User: Which surface of the ribosomal silencing factor RsfS, from the Bacteroidota/Chlorobiota group, does this 81-residue minibinder cover?

Target: MPSTPKPLSQPRTRKRATSTPAHALAAQAVDAVLDKKAVDVVVMDMRDVSGVADFFVICTGESDRQIKAVAEAVREQVREASGELPWHTEGLDHLQWVLLDYVDVVVHVFEAEKRAFYDLERLWGDAPSEPVPEGGRAADIALLRRASAAETAG

Starting binder: QLPGLEGGIRAKLFLLIAEAVEFYEEYKGKDKKAVEKFVNEKIKEVEKIKKEVEKMPPSYPRNKDIEWAENIIKLLKALLQ

A model of the two together, with the target as the first chain:
């Protein structure tokens, strides 16, 4: 009897590439939170904080129901736009601080008191940040308009 | 305490840095040694978490948690400068 061949090694841990550029993923998240009327939406460019993420998207929901709706909209719309799913989702039990971790982009959906208490924007106060107006879209955010296809002409 | 964040490693790490920053901001002009002690205690907690995660079998999510722990330690040490 020949010995059983070894299973092929499938080490996916090194290169499960998010092929979606971080600014595009952040833009998808911004539009999703805005669709659910999250307030005080801010994008932080975290790229000068090596190893954490490329962008934070931080927003506030004004009720437990809205916080849940915002978090679900991010997950649904990012999946539809790019096929990306969060590595971790935390905080859905209490809806005070929901975290959707896409590795290169981290989405934070806070209730107002917890946002003010932890003040992530001040924690990384040297990171460029840009607020998103409620009537605006991700396309209106200068921090996310990098790497336009126009400069490559193809 | 953040009851909504107790389940995940990355959430715990965010809690630890947030607590350290709040203590730092409240006391940095008042009691430098208390700040150093509190922040160093948080560094030890993050190092303990990192050590536990390192014992898990390698995987992409596990490796990312290690990266976050290392970055959080770096940020906490920066508060002590």
């Amino acid at each position: 009897m020949p010995s059983t061949p070894k299973p092929l090694s499938q080490p996916r841990t090194r290169k499960r590439a998010t092929s979606t550029p971080a600014h595009a993923l952040a833009a998808q998240a911004v539009d999703a939170v805005l669709d659910k009327k999250a307030v005080d939406v801010v994008v932080m460019d975290m790229r000068d904080v090596s190893g954490v993420a490329d962008f934070f998207v931080i927003c506030t929901g004004e009720s437990d129901r809205q916080i849940k709706a915002v978090a679900e909209a991010v997950r649904e719309q990012v999946r539809e736009a790019s096929g990306e799913l969060p590595w971790h989702t935390e905080g859905l039990d209490h809806l005070q601080w929901v975290l959707l971790d896409y590795v290169d982009v981290v989405v934070h959906v806070f209730e107002a008191e917890k946002r003010a208490f932890y003040d992530l924007e001040r924690l990384w106060g040297d990171a460029p940040s840009e607020p998103v107006p409620e009537g605006g879209r991700a396309a209106d955010i200068a921090l996310l308009r990098r790497a336009s296809a126009a400069e490559t002409a193809g | 305490q953040l009851p909504g964040l107790e389940g995940g490693i990355r959430a715990k790490l965010f809690l630890l840095i947030a607590e350290a920053v709040e203590f730092y901001e409240e006391y940095k002009g008042k009691d430098k040694k208390a700040v150093e002690k509190f922040v160093n205690e948080k560094i030890k907690e993050v190092e303990k978490i990192k050590k536990e995660v390192e014992k898990m079998p390698p995987s992409y999510p596990r490796n990312k948690d290690i990266e976050w722990a290392e970055n959080i330690i770096k940020l906490l040490k920066a508060l002590l400068q």

Expert: It covers a face of the target's strands, including Trp87, Glu90, Trp97 and Asp101, the helical stretch from Phe117 to Leu123, and loops bearing Val52, Val103 and Trp124. Binder helices 1 and 3 make most of the contacts. Nothing here is measured; all structures and binding effects are a model's predictions.

User: Mutations are always in the binder, and the partners they touch are in the target. Arg10 forms a salt bridge with target Asp101, and Leu75 rests on Trp124. Is binding up, down or flat after arginine 10 to glutamate and leucine 75 to valine?

Expert: Down, by prediction, so the start remains the current lead. The variant has no reliable placement. Putting an acid beside target Asp101 probably turns attraction into repulsion, though the shorter valine may contribute.

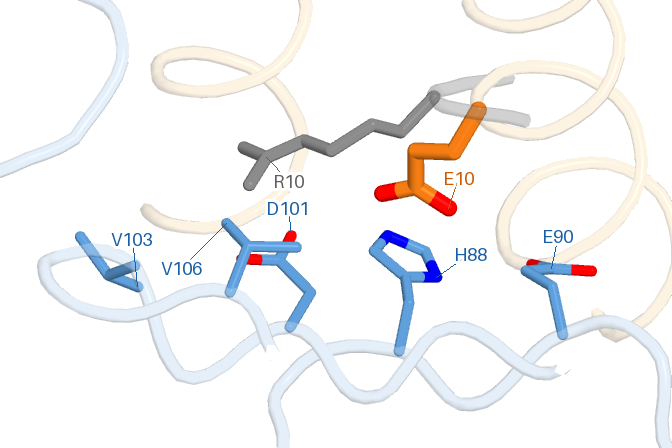
Arginine 10 to glutamate, overlaid on the earlier pose near target Glu90 and Asp101, with the old side chain gray, the new orange and target residues blue. Each close-up shows one of several predicted models, with close polar atoms joined by dashes; the description keeps to bonds found in a majority of the models.

User: Gly7 grazes target Glu90, while Trp68 lies against Val52 and Phe56. Give a verdict on glycine 7 to lysine with tryptophan 68 to phenylalanine: tighter, looser or the same?

Expert: Tighter in the model, making this the current lead. Binder Lys7 touches target His88 and forms a backbone hydrogen bond to it, Phe68 meets Val52 and Trp124, and binder Glu25 gains a salt bridge to Arg122. The smaller ring may fit more easily, but either mutation could be responsible.

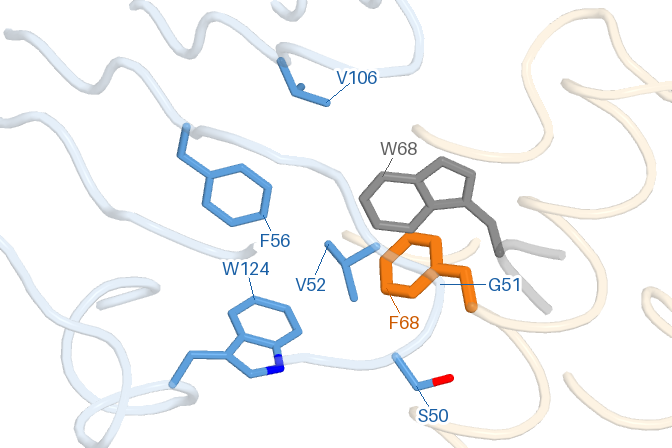
Tryptophan 68 to phenylalanine, near target Val52, Phe56 and Trp124.

User: Glu6 and Pro61 touch target Trp87, and Phe14 nestles among Phe56, Trp97, Leu99 and Trp124. What is the expected effect of glutamate 6 to tyrosine, phenylalanine 14 to glutamine and proline 61 to leucine?

Expert: They are expected to diminish binding greatly, and no dependable pose emerges. A polar amide probably suits that hydrophobic pocket poorly, and losing proline may also reshape helix 3.

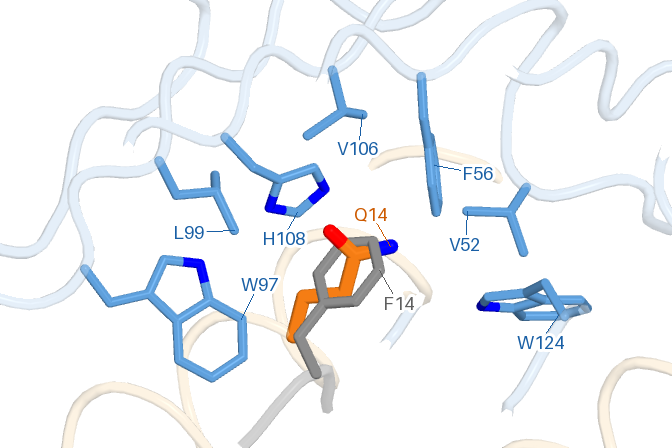
Phenylalanine 14 to glutamine, among target Phe56, Trp97, Leu99 and Trp124.

User: Glu22 leans on target Phe117, and Lys64 pairs with Asp104. What do glutamate 22 to aspartate and lysine 64 to glutamine do to affinity?

Expert: They sharply reduce predicted affinity, leaving the pose uncertain. Aspartate has less reach and glutamine cannot form a salt bridge; either loss might matter.

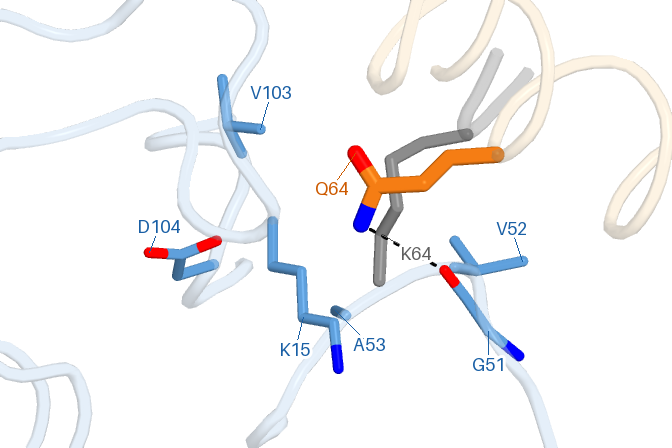
Lysine 64 to glutamine, near target Val103 and Asp104.

User: Glu6 touches target Trp87, Tyr60 hydrogen-bonds to Asp104, and Phe68 contacts Val52 and Trp124. Up, down or flat after glutamate 6 to valine, tyrosine 60 to aspartate and phenylalanine 68 to valine?

Expert: Far down in the prediction, with no convincing bound arrangement. Likely causes are the removal of two interface rings and the new negative charge near target Asp104.

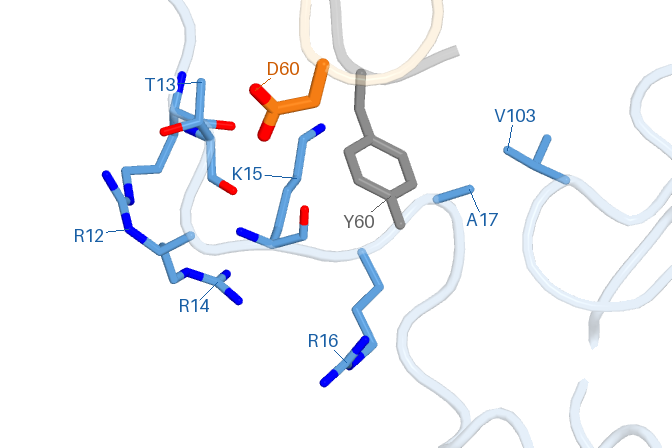
Tyrosine 60 to aspartate, overlaid on the earlier pose near target Ala17 and Val103.

User: Glu19 skims target Tyr118, and Glu22 rests on Phe117. Tighter, looser or the same with glutamate 19 to phenylalanine and glutamate 22 to phenylalanine?

Expert: About the same, as modelled, so neither is kept. The rings find the same partners as the glutamates, apparently adding little, while binder Lys64 loses its salt bridge.

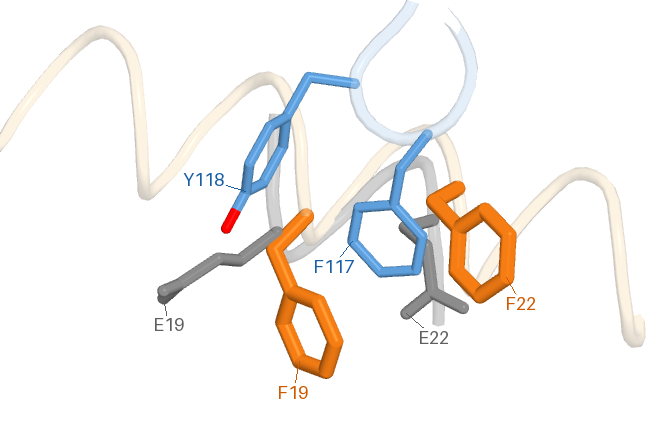
Glutamates 19 and 22 to phenylalanine, beside target Phe117 and Tyr118.

User: Phe14 fills the target's hydrophobic pocket, and Ala18 meets Tyr118. What should I expect from phenylalanine 14 to tyrosine with alanine 18 to valine?

Expert: Expect greatly diminished binding. The binder shifts: Val18 still meets target Tyr118, but Tyr14 lacks the contacts with Phe56 and Val106, and the salt bridge to Arg122 disappears. A buried hydroxyl or the bulkier valine may displace helix 1.

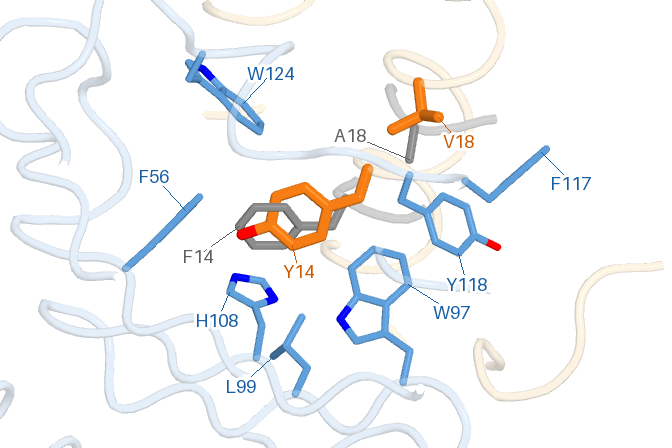
Phenylalanine 14 to tyrosine and alanine 18 to valine, near target Trp97, Tyr118 and Trp124.

User: Gln1 has no consistent partner, and Val21 touches target Leu123. What do glutamine 1 to isoleucine and valine 21 to alanine do to affinity?

Expert: They leave predicted affinity about where it is, and the current lead stands. Ile1 finds no lasting contact, while Ala21 still reaches target Leu123, suggesting that a methyl group suffices there.

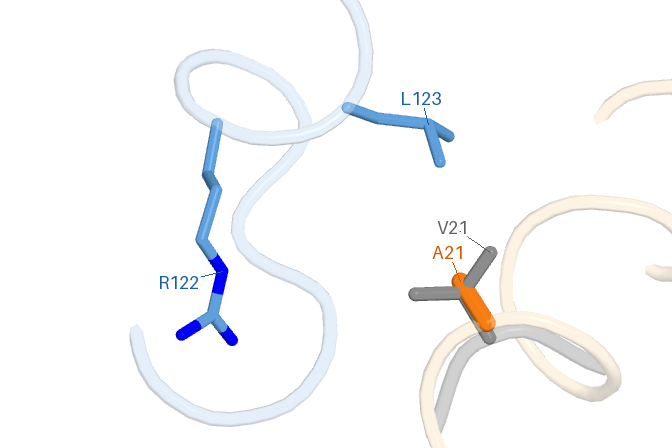
Valine 21 to alanine, beside target Arg122 and Leu123.

User: Lys7 contacts target His88, Lys12 has no regular partner, and Leu75 now only brushes Trp124. Up, down or flat after lysine 7 to glycine, lysine 12 to proline and leucine 75 to glutamine?

Expert: Far up, by prediction, and this becomes the current lead. The new contacts are faint: Gly7 and Pro12 near target Glu90, Gln75 near Leu123 and Trp124. However, the binder repositions, and its Arg10 and Ala11 gain backbone hydrogen bonds to target Glu90. Flexible glycine and rigid proline may together shape the start of helix 1 for those bonds, though no mutation is tested alone.

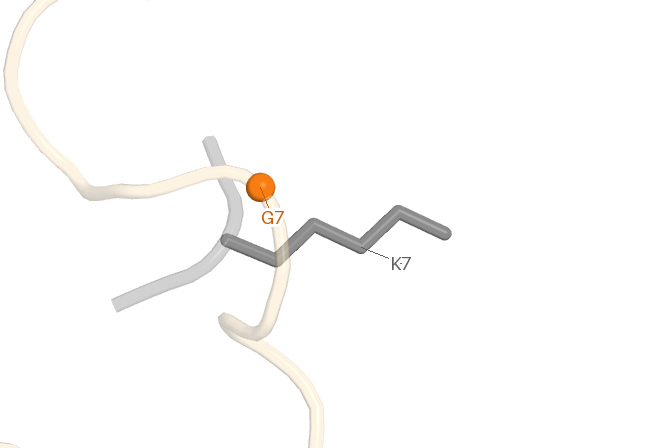
Lysine 7 to glycine, with the old binder overlaid on the new pose and no target residue close enough to draw.

User: Lys64 now rests on target Val103, while Asn71 hydrogen-bonds to Trp124 and the Ser50 backbone. What is the verdict on lysine 64 to leucine with asparagine 71 to isoleucine?

Expert: Much looser in the model, without a trustworthy pose. Isoleucine's side chain cannot make asparagine's hydrogen bonds, which plausibly explains part of the drop.

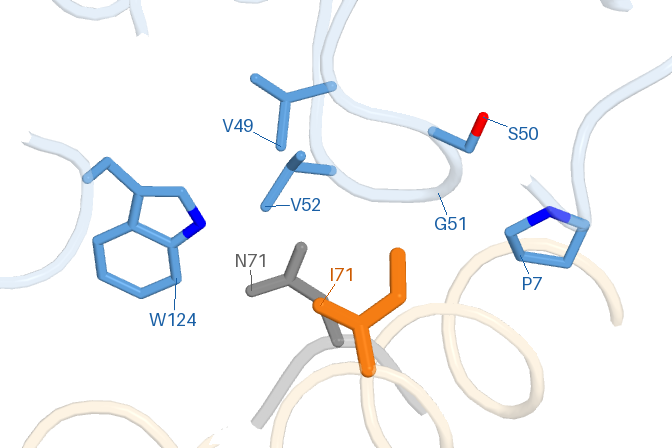
Asparagine 71 to isoleucine, near target Ser50, Val52 and Trp124.

User: Tyr60 touches target Val103 and hydrogen-bonds to Asp104, while Asn71 links Ser50 and Trp124. What is the expected effect of tyrosine 60 to tryptophan with asparagine 71 to methionine?

Expert: Binding is expected to fall steeply, and the placement is again unresolved. Both nonpolar replacements at binder position 71 accompany large losses, hinting that its amide matters, although tryptophan also removes the tyrosine hydroxyl.

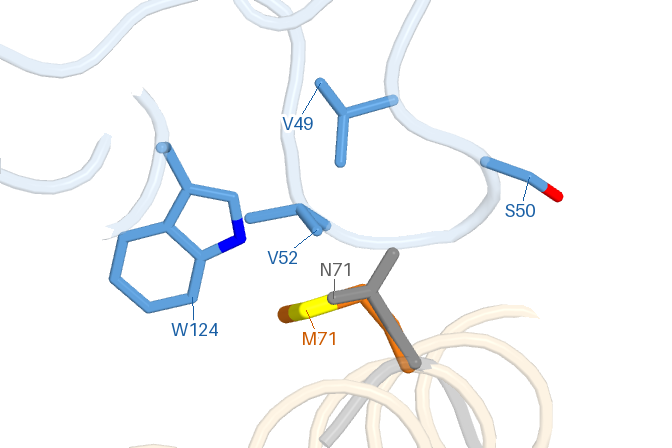
Asparagine 71 to methionine, near target Val49, Ser50, Val52 and Trp124.

User: Phe14 reaches target Phe56, Trp97, Tyr118, Trp124 and their neighbours, while Glu19 grazes Phe117. What do phenylalanine 14 to leucine and glutamate 19 to tyrosine do to affinity?

Expert: They reduce computed affinity. Tyr19 settles against target Phe117, but Leu14 retains only Trp97 and Trp124. Leucine's shape may match the pocket less well.

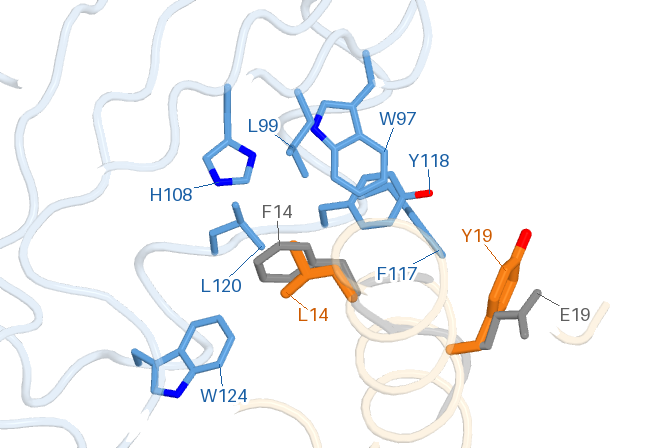
Phenylalanine 14 to leucine and glutamate 19 to tyrosine, near target Trp97, Phe117 and Trp124.

User: Ala11 sits against target Trp97 and bonds through its backbone to Glu90, Pro12 skims Glu90, and Met56 touches Trp87. Up, down or flat after alanine 11 to asparagine, proline 12 to tyrosine and methionine 56 to phenylalanine?

Expert: Far down, as predicted by the model. Asn11 still touches target Glu90, but both backbone hydrogen bonds to it vanish, and neither new ring finds a steady partner. Crowding or reshaping at the start of helix 1 may be responsible.

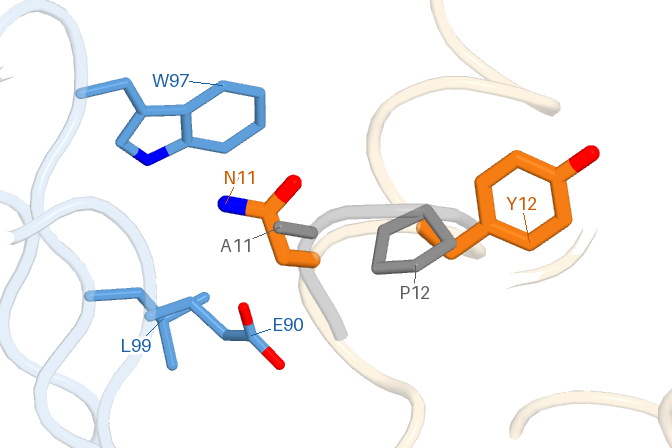
Alanine 11 to asparagine and proline 12 to tyrosine, near target Glu90, Trp97 and Leu99.

User: Phe14 occupies the pocket by target Trp97, and Ile17 lies on Leu123. Tighter, looser or the same with phenylalanine 14 to arginine and isoleucine 17 to threonine?

Expert: Much looser, by prediction, with no well-defined pose. Burying a charge and a hydroxyl against this greasy surface is probably costly.

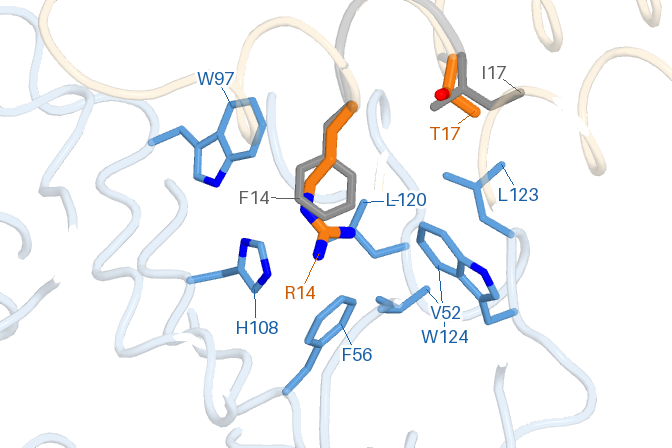
Phenylalanine 14 to arginine and isoleucine 17 to threonine, overlaid on the earlier pose near target Trp97, Leu123 and Trp124.

User: Gly7 brushes target His88 through Glu90, Glu22 touches Phe117, and Asp65 hydrogen-bonds to Trp87 near the like-charged Asp101. What should I expect from glycine 7 to tyrosine, glutamate 22 to aspartate and aspartate 65 to leucine?

Expert: Expect much weaker binding. Asp22 gains a salt bridge to target Arg122, but Tyr7 has no stable partner, and Leu65 touches Trp87 without the hydrogen bond. Binder Ala11, Ile17 and Ala18 each lose a contact, so poorer seating of helix 1 may outweigh any relief of repulsion.

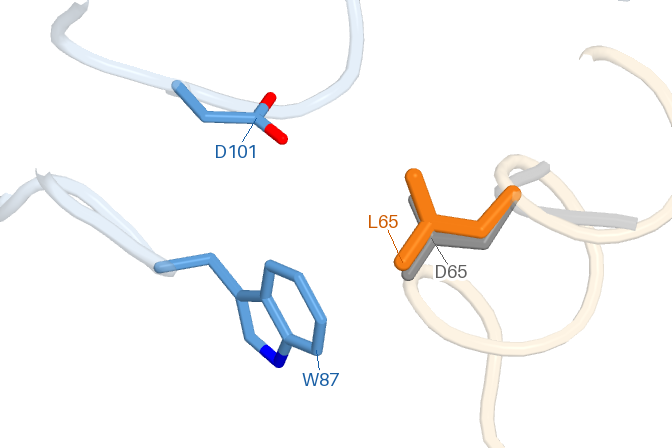
Aspartate 65 to leucine, beside target Trp87 and Asp101.

User: With Phe14 in the target's pocket and Ile17 on its Leu123, what do phenylalanine 14 to isoleucine and isoleucine 17 to leucine do to affinity?

Expert: They raise predicted affinity, and both enter the current lead. Ile14 contacts target Trp97, Tyr118 and Trp124, while Leu17 keeps Leu123. Isoleucine has fewer partners than phenylalanine, so contacts alone do not explain the gain; the pair may fit with less strain.

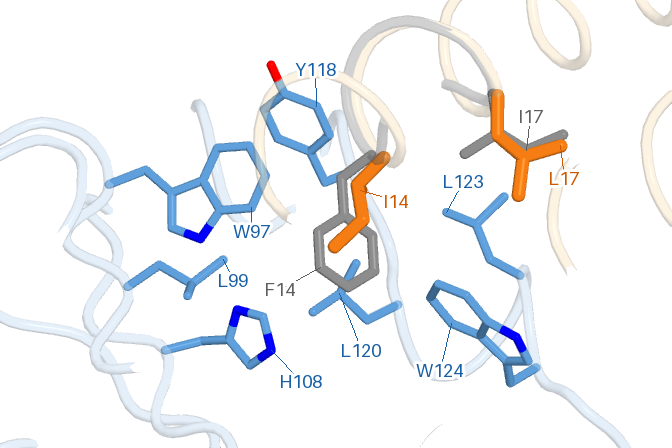
Phenylalanine 14 to isoleucine and isoleucine 17 to leucine, near target Trp97, Tyr118, Leu123 and Trp124.

User: Arg10 pairs with target Asp101 and hydrogen-bonds to the Val52 and Val103 backbones, while Pro12 grazes Glu90. Up, down or flat after arginine 10 to valine and proline 12 to arginine?

Expert: Far down in the model. Val10 keeps only target Leu99, Arg12 engages nothing consistently, and binder Ala11 loses its hold on Glu90. Dismantling the polar network around position 10 is a likely cause, perhaps compounded by losing proline.

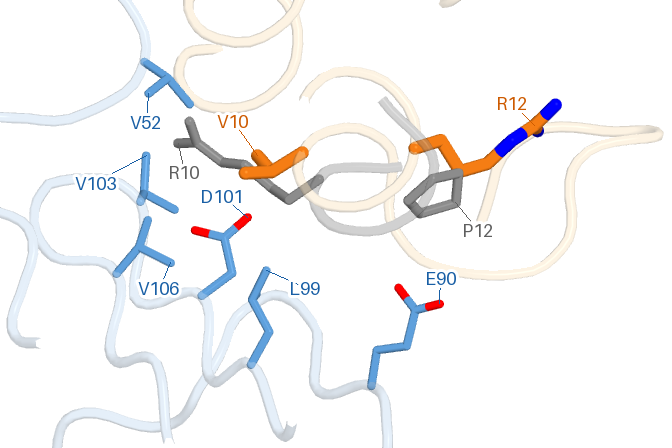
Arginine 10 to valine and proline 12 to arginine, near target Glu90, Leu99 and Asp101.

User: Glu22 now only skims target Phe117, and Glu25 forms a salt bridge with Arg122. What is the verdict on glutamate 22 to leucine with glutamate 25 to tryptophan?

Expert: Looser, by prediction. Leu22 meets target Phe117 and Trp25 lies against Arg122, but the salt bridge is gone, and binder Arg10, Ala11 and Ile14 each lose a contact. The added hydrophobic surface apparently fails to compensate.

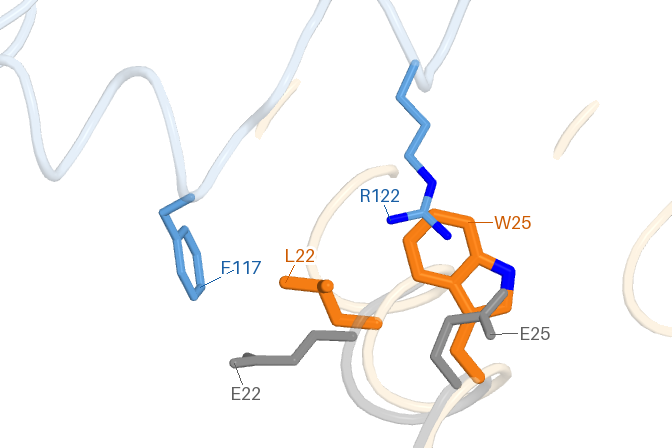
Glutamate 25 to tryptophan and glutamate 22 to leucine, beside target Phe117 and Arg122.

User: Which variant ranks best overall?

Expert: The one combining lysine 12 to proline, phenylalanine 14 to isoleucine, isoleucine 17 to leucine, tryptophan 68 to phenylalanine and leucine 75 to glutamine. Its predicted binding is far better than the start's, with a confidently modelled interface.

Final binder: QLPGLEGGIRAPLILLLAEAVEFYEEYKGKDKKAVEKFVNEKIKEVEKIKKEVEKMPPSYPRNKDIEFAENIIKQLKALLQ

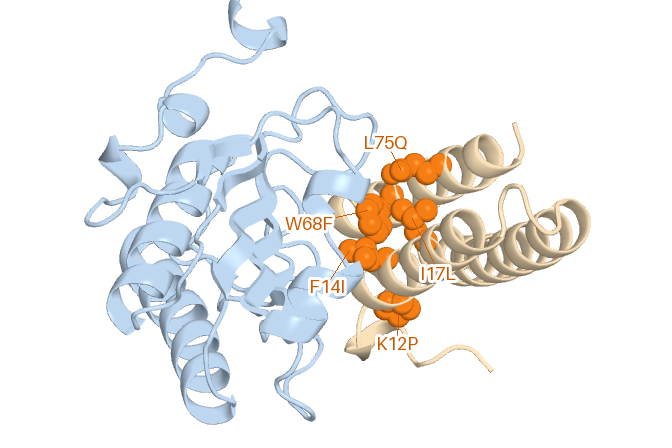
The whole final complex, with the target pale blue, the binder pale orange and side chains that differ from the start as orange spheres.

User: What does this target want from a binder?

Expert: On binder helix 1, the predictions favor arginine at 10 for target Asp101 and nearby backbone, and a small Ala11 that bonds through its backbone to Glu90, an arrangement seen with binder Gly7 and Pro12. They favor nonpolar side chains at 14, 17, 18 and 21 against target Trp97, Tyr118, Leu123 and Trp124. Shape seems to matter, with binder Ile14 and Leu17 the best pair tried. Glutamate at 25 complements target Arg122.

On helix 3, they favor tyrosine at 60 for target Val103 and Asp104, aspartate at 65 for Trp87, phenylalanine at 68 against Val52 and Trp124, and asparagine at 71 to link Ser50 and Trp124.

Because the mutations come in groups, these individual roles are inferences. The predictions argue against polar or charged residues at binder position 14, extra bulk at 11 or 18, acids at 10 or 60, and trading the hydrogen bonds and salt bridges at 10, 25, 65 and 71 for hydrophobic contact.